Side-chain replacements in a minibinder against a KipI family kinase inhibitor

A lone tryptophan sits among the proline-rich loops that form most of the binding site on this target, a KipI family sensor histidine kinase inhibitor from Actinomycetes. The structures and binding outcomes described here are all computed predictions, with no affinity measurements behind them.

Target sequence: MKIEPYGDSALLVRPGGESAWQIVQRLADALDVPGVTDLVATYDSLLVAFDCVRVGHDELAARIRRLRLENLDAPTVSRRFEIPVVYDGPDLADVAAELGLSEDEVVRLHSGTDWVVRFLGAPAGAPMLDGSPFPARVSRRPRPRTSVPAGSVAVSGTQAVIYPVVSPGGWRLIGRTPLRLVDTSRDPMVPYRPGDRFRFVPVSGARP

Starting binder sequence: SRKDDPQFKQVKRIHRQTLEAQALLAAGKTEEFEALAQEVFGAVDYGFEVEEVKTTQEFTEELNIFYKTFKKIIREHQ

Predicted structure:
């Protein structure tokens, strides 16, 4: 497990190996040190922000290593989320053309893989998905839209996302889901974590 | 606790920055407004390109969307 200073007020923890995301999640859940101000988990890393007046890099690193040793034995289970998608996004035709595919082939590829949550993106915990089945990278829009609706299903580069809230955005919109990702009555507000998987399920949005 | 939800913390942080940016613009501090707005939208992982250049008006419209959205989330989660 690699722990490095990240400026004066953070540590970057990288457990390494195929179990890294499980270790990251367990450390994030278990770390309770006065002076830690934020924890940012990804699939393979944990950024630990802290008040450097209250705790130092070496003390915090030692605490993390001790916690790692105590919490290795039980694997965190990856959850799988099925996401209904109406593939009527305004950019679907442009994505298909860029990739040299038909729209139906884009839909088949996008819905035919388990996407992995790499990290929870700003704002509001967007599921930043990796594992693109596409034959090439997808370009972003030259100019972002000012207002992308919540539930918009998008792709860019080798990634996919679902917009959890209305926001500006430049990712290519290929569809939409009726699922509400953010539930303000719950803690945490989103049900997924890094390491979880998304499977997109085409549904009919065309009603007569 | 709501204090432990990292996504809610992020919403609160971005909302505070949005309010700060709007205050800078109201004070006529356009350069400081644009720098903070760029920081806010640079943190949006699915909407911002490194080479993206936005006008003051575009930033204003986008921040207003964030203001309304995050104010609602904060009110409902509390």

The 78-residue binder met the target with three helices and their adjoining loops, one of which reached that tryptophan, Trp171. Each mutant was made from, and compared with, the working design, meaning the best one up to that point.

1. Carrying A43Q and I73S, the binder was predicted to be far weaker than the starting design. Ala43 in helix 2 had only grazed the target's Ala122, while Ile73 in helix 3 had rested against Thr184 and Met189. The mutant could not be placed reliably on the target, so crowding by glutamine and lost hydrophobic contact at serine were only possible explanations.

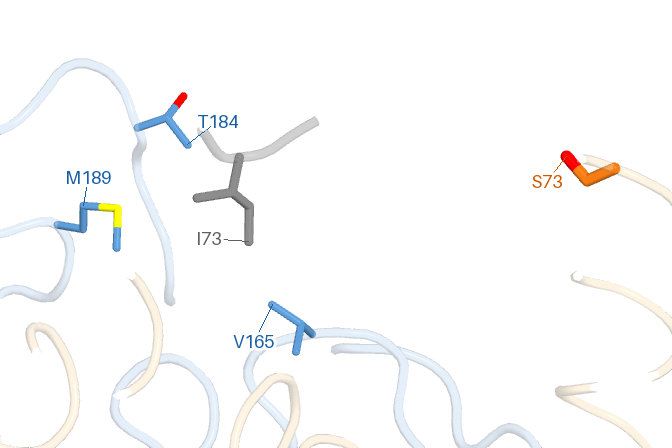
I73S overlaid on the earlier pose, with the old side chain gray, the new one orange, and target residues Val165, Thr184 and Met189 blue. Throughout, dashed lines are the polar contacts of just the one model drawn; the text goes by what most predictions agree on, which may be fewer bonds.

2. The predicted effect of D5L and Q7F on binding was strongly negative. Asp5, in the binder's opening loop, had hydrogen-bonded to the backbone of target Met189, and Gln7 in helix 1 had lain against Leu120, Ala124 and Gly125. Leucine removed a like charge near target Asp187 but could not supply that hydrogen bond. No trustworthy model of the complex emerged to show what went wrong.

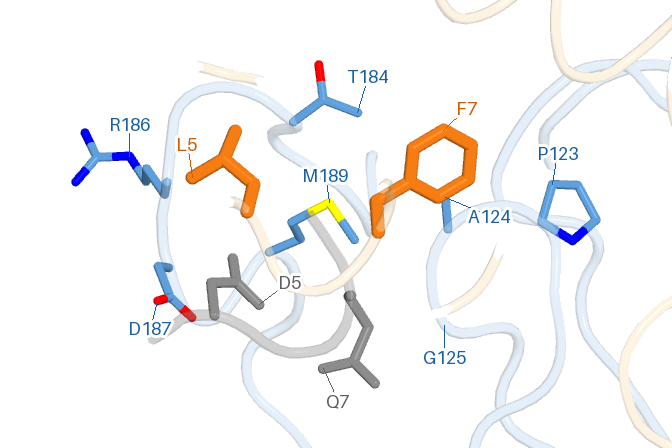
Q7F and D5L near target residues including Ala124, Gly125, Asp187 and Met189.

3. When D45E and F66I were applied, binding was expected to weaken. Binder loop residue 45 exchanged its hydrogen bonds to target Ala122 for a salt bridge with Arg140 and a hydrogen bond to Gly170. In helix 3, Ile66 kept target Pro168 but missed Pro123 and Ser167, which the larger phenylalanine had reached. Either replacement could have been responsible.

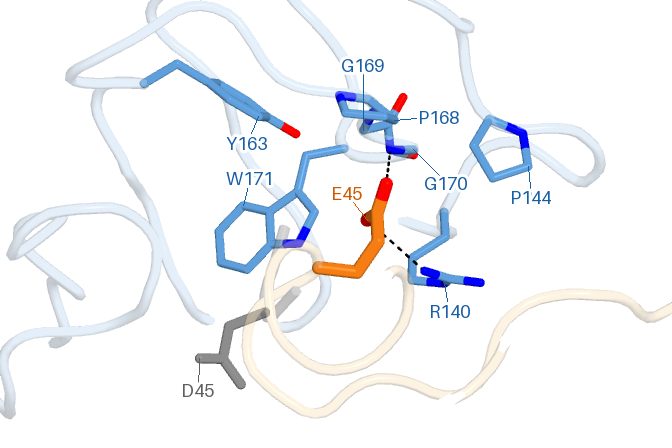
D45E, with the old binder overlaid on the new pose, beside target Arg140, Gly169, Gly170 and Trp171.

4. After Q10F, F41I and D45E, the binder likely bound far more loosely. Gln10 in helix 1 had hydrogen-bonded to the backbone of target Ala124, which a phenylalanine side chain cannot do. Phe41 in helix 2 had leaned on Pro168, and Asp45 had held Ala122. With no dependable bound structure, the loss could not be traced to one position.

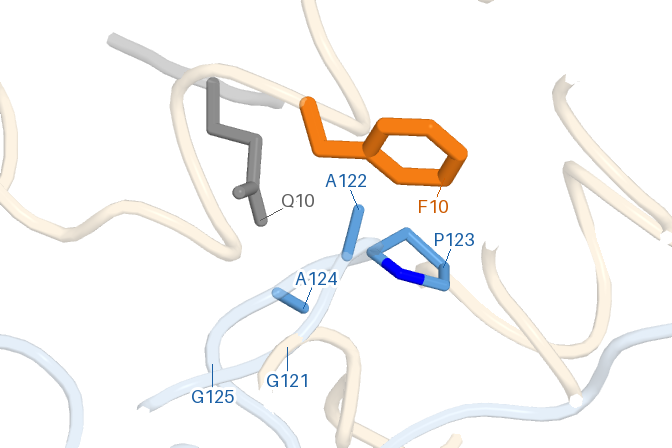
Q10F overlaid on the earlier pose, alongside target residues Gly121 through Gly125.

5. With Y46R alone, the mutant was probably a weaker binder, and the starting sequence remained the working design. The binder's loop residue Tyr46 had nestled among target residues including Pro123, Met128, Tyr163 and Trp171. Arginine merely brushed Met128, Arg140 and Trp171. A positive charge plausibly fitted poorly in a largely hydrophobic patch bordered by another arginine.

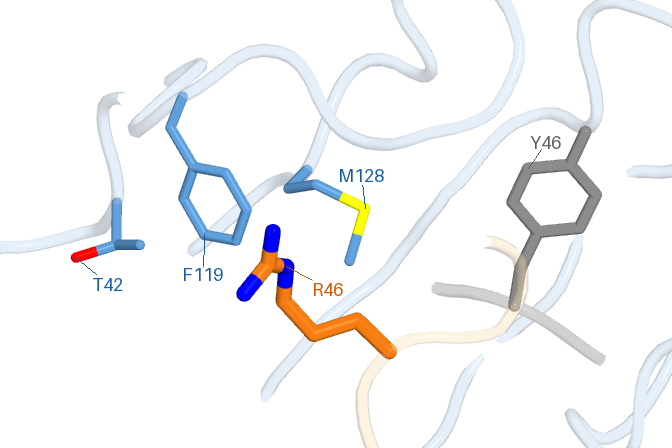
Y46R, with the old binder overlaid on the new pose, near target Thr42, Phe119 and Met128.

6. The computed effect of E62I and I65T, both in helix 3, was strongly positive, and this mutant became the working design. Ile62 met target Thr146 and Pro168 as glutamate had, but with a nonpolar surface. Thr65 hydrogen-bonded to the Thr146 backbone and fitted against Ser147, Val166, Ser167 and Pro168. Elsewhere, binder Gly47 gained a backbone hydrogen bond with target Gly170. Both replacements made chemical sense, but their contributions could not be separated.

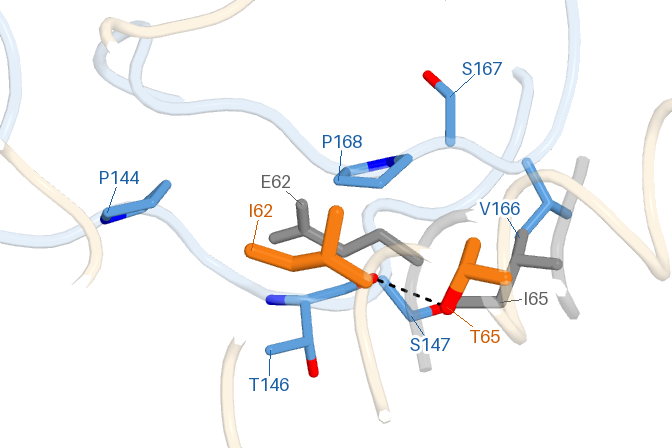
I65T and E62I with target residues including Thr146, Ser147, Val166 and Pro168.

7. When H77Y was applied, the modelled hold on the target strengthened, and the replacement was carried forward. At the end of helix 3, His77 had touched target Met189. Tyrosine kept that contact, added Thr184 and hydrogen-bonded to Asp187, probably because its longer, hydroxyl-tipped side chain could reach further. Binder Arg2 also gained a hydrogen bond to the Thr184 backbone.

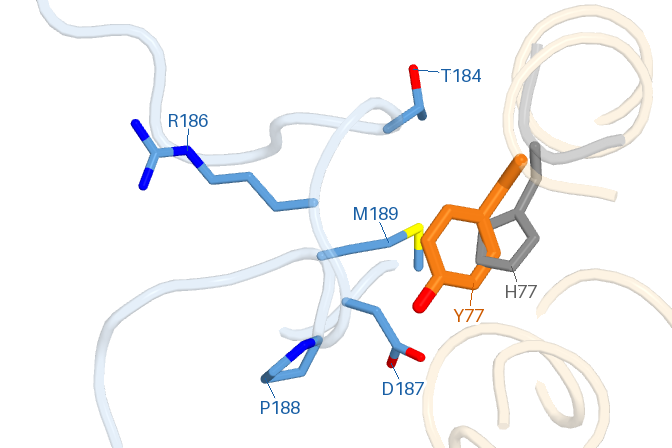
H77Y beside target residues including Thr184, Asp187 and Met189.

8. After F48I and I73T, binding was predicted to be looser. Ile48 in the binder's loop retained phenylalanine's contacts with target Pro144, Pro168 and Gly169. Ile73 had by now only skimmed the target, and threonine kept just a faint touch on Val165. Binder Glu49 lost a salt bridge with target Arg140, but other contacts formed, leaving no clear explanation.

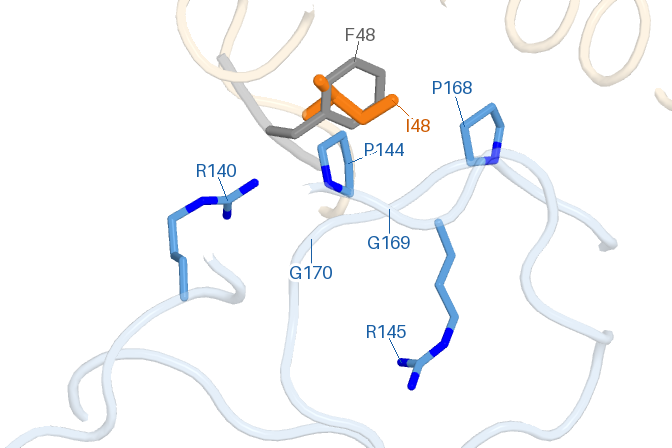
F48I among target residues including Arg140, Pro144, Pro168 and Gly169.

9. Carrying Y46P, F66L and F70T, the mutant was probably a stronger binder, and it became the working design. Pro46 gave up much of tyrosine's reach but stayed against target Met128 and Trp171, while its backbone hydrogen-bonded to Arg140 and Trp171. In helix 3, Leu66 preserved contact with target Pro168, and Thr70 scarcely reached Pro123. Binder Val11 gained a backbone hydrogen bond with Pro123. Proline may have stiffened the loop in a useful shape, though it was never tested alone.

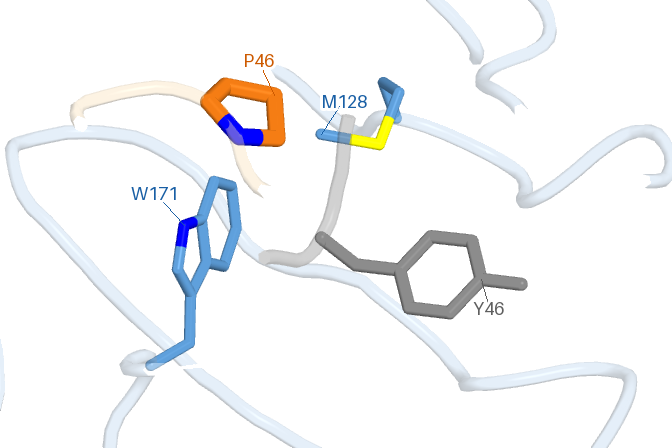
Y46P, with the old binder overlaid on the new pose, next to target Met128 and Trp171.

10. The expected effect of F48D, T69Y and Y77S on binding was negative. Asp48 traded contact with target Pro144 for a salt bridge with Arg137. In helix 3, Tyr69 reached Pro123 but lacked threonine's hydrogen bond to the Val166 backbone, and the short Ser77 lost Met189 and Asp187. The new salt bridge apparently did not make up for these combined losses.

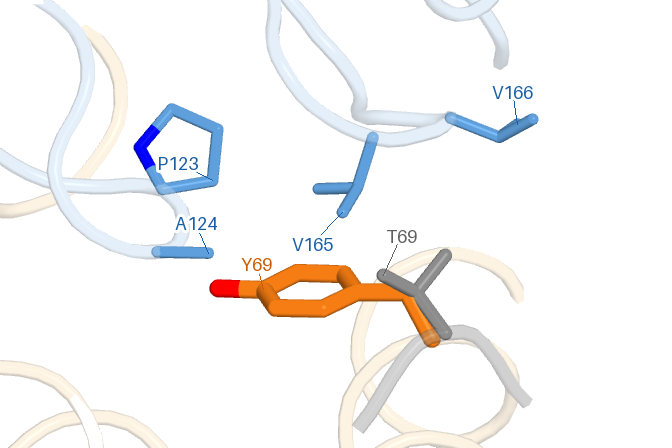
T69Y with target Pro123, Ala124, Val165 and Val166.

11. When R2K, A37F and F41M were applied, predicted binding persisted about unchanged, so the working design stayed as it was. Lys2 in the opening loop added hydrogen bonds to target Thr184 and Asp187. In helix 2, Met41 reached target Pro168, where Phe41 no longer had a steady contact, and position 37 made no lasting contact in either form. The added contacts brought no evident benefit.

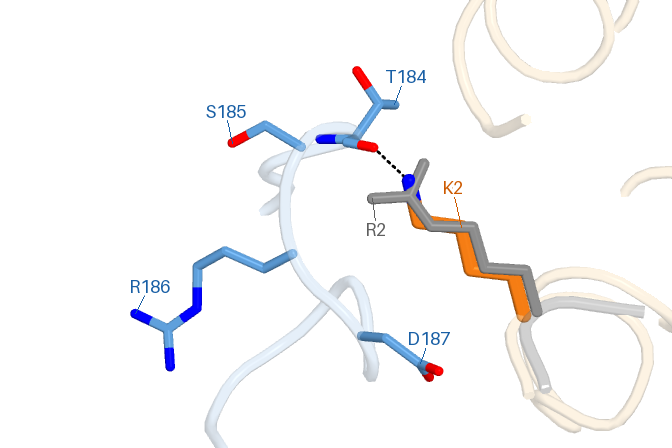
R2K beside target Thr184, Ser185, Arg186 and Asp187.

12. After E61H and T65F, the binder likely held on more loosely. Position 61 in helix 3 touched target Thr146 either way. Phe65 kept only Ser147, losing the hydrogen bond to Thr146 and the fit against Val166, Ser167 and Pro168. This suggested a niche too small for an aromatic ring, although histidine may also have contributed.

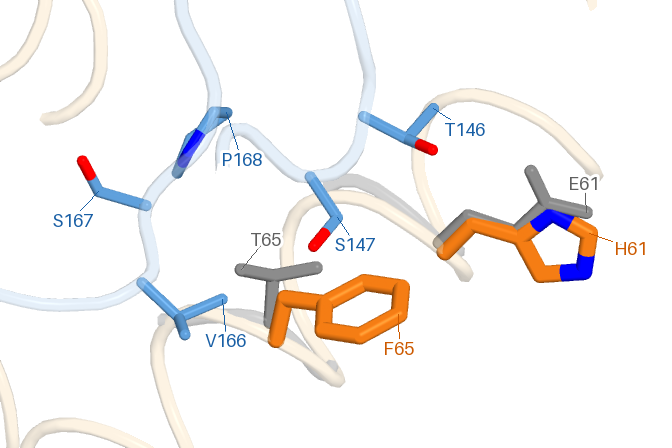
T65F and E61H with target Thr146, Ser147, Val166, Ser167 and Pro168.

13. Carrying R2N, I14Y and E61N, the binder was probably weaker than the working design. The shorter Asn2 lost arginine's contact with target Asp187. Tyr14 in helix 1 still met Ala122 and Pro123, and Asn61 still met Thr146. Hydrogen bonds from binder Tyr77 to Asp187 and binder Val11 to Pro123 also disappeared, so the cost may have been spread across the interface.

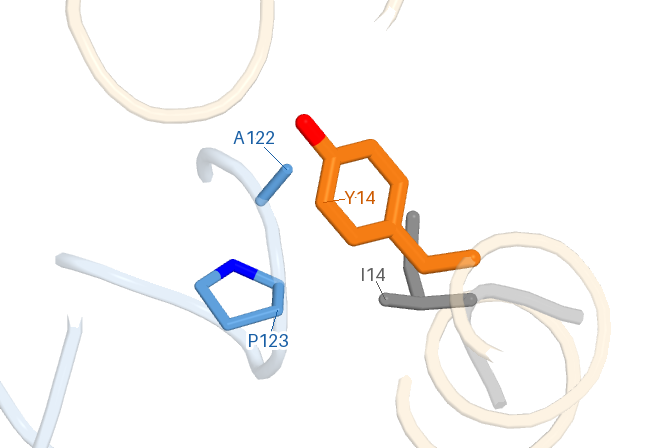
I14Y next to target Ala122 and Pro123.

14. The modelled effect of R13A on binding was neutral, and the replacement was not kept. Arg13 in helix 1 had made only glancing contact with target Asp38, and alanine had no steady partner. Despite their opposite charges, the arginine and aspartate seemed to contribute little as a pair.

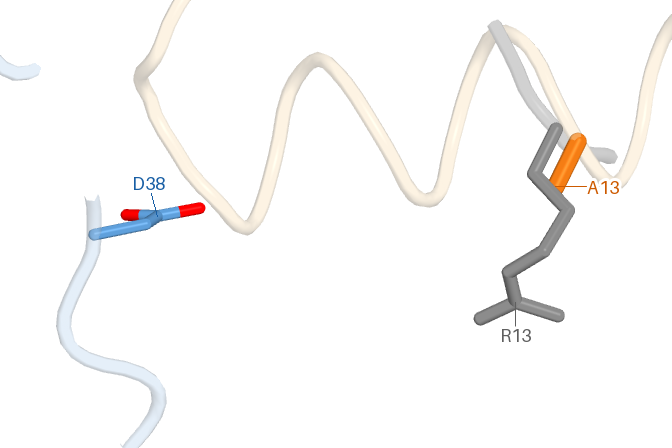
R13A near target Asp38.

15. When Q10L was applied, binding was expected to stay much the same, and the working design was retained. Leucine lay against target Ala122 and Pro123 as glutamine had, suggesting that a polar tip was unnecessary here. Binder Tyr77 gained a hydrogen bond to the target's Met189 backbone, while binder Val11 lost its bond with Pro123.

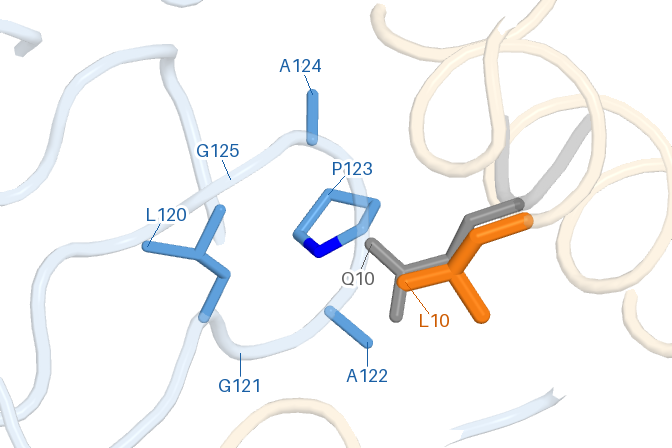
Q10L alongside target residues Leu120 through Gly125.

The best design overall was mutant 9, which differed from the start by Y46P, E62I, I65T, F66L, F70T and H77Y. It was predicted to bind far better than the starting design, and its interface was modelled with confidence.

Final binder sequence: SRKDDPQFKQVKRIHRQTLEAQALLAAGKTEEFEALAQEVFGAVDPGFEVEEVKTTQEFTEILNTLYKTTKKIIREYQ

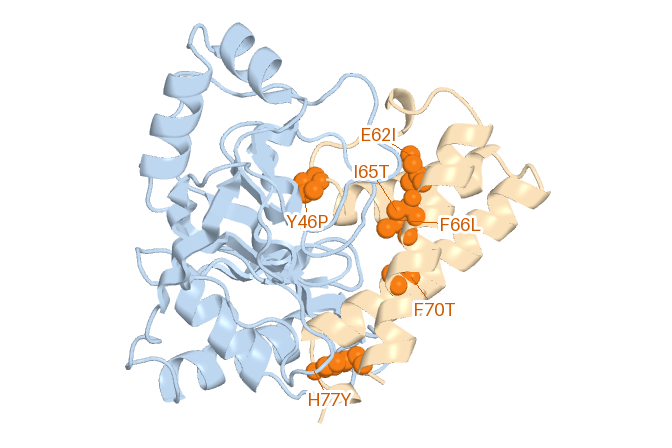
The final complex, with the target pale blue, the binder pale orange and side chains that differ from the start as orange spheres.

The predictions favored a binder whose helix 3 combined close nonpolar contact with hydrogen bonds to the target's loop backbones. That meant threonines at binder positions 65 and 69, bonding to target Thr146 and Val166, and aliphatic side chains at 62 and 66 against target Pro168. At 77 they favored tyrosine, which spanned target Thr184, Asp187 and Met189 and was the only replacement to improve predicted binding on its own. In the binder's loop, the preferred arrangement placed an uncharged ring at 46 against target Met128 and Trp171, Asp45 beside Arg140, and Phe48 on Pro144.

The predictions argued directly against arginine at binder position 46. Less certainly, because the replacements came in groups, they disfavored aromatic bulk at 65 or 69, small polar residues at 73 or 77, giving up Phe48, and hydrophobic replacements at 5 and 7. Positions 13 and 37 appeared tolerant of change, and extra contacts alone did not ensure better predicted binding.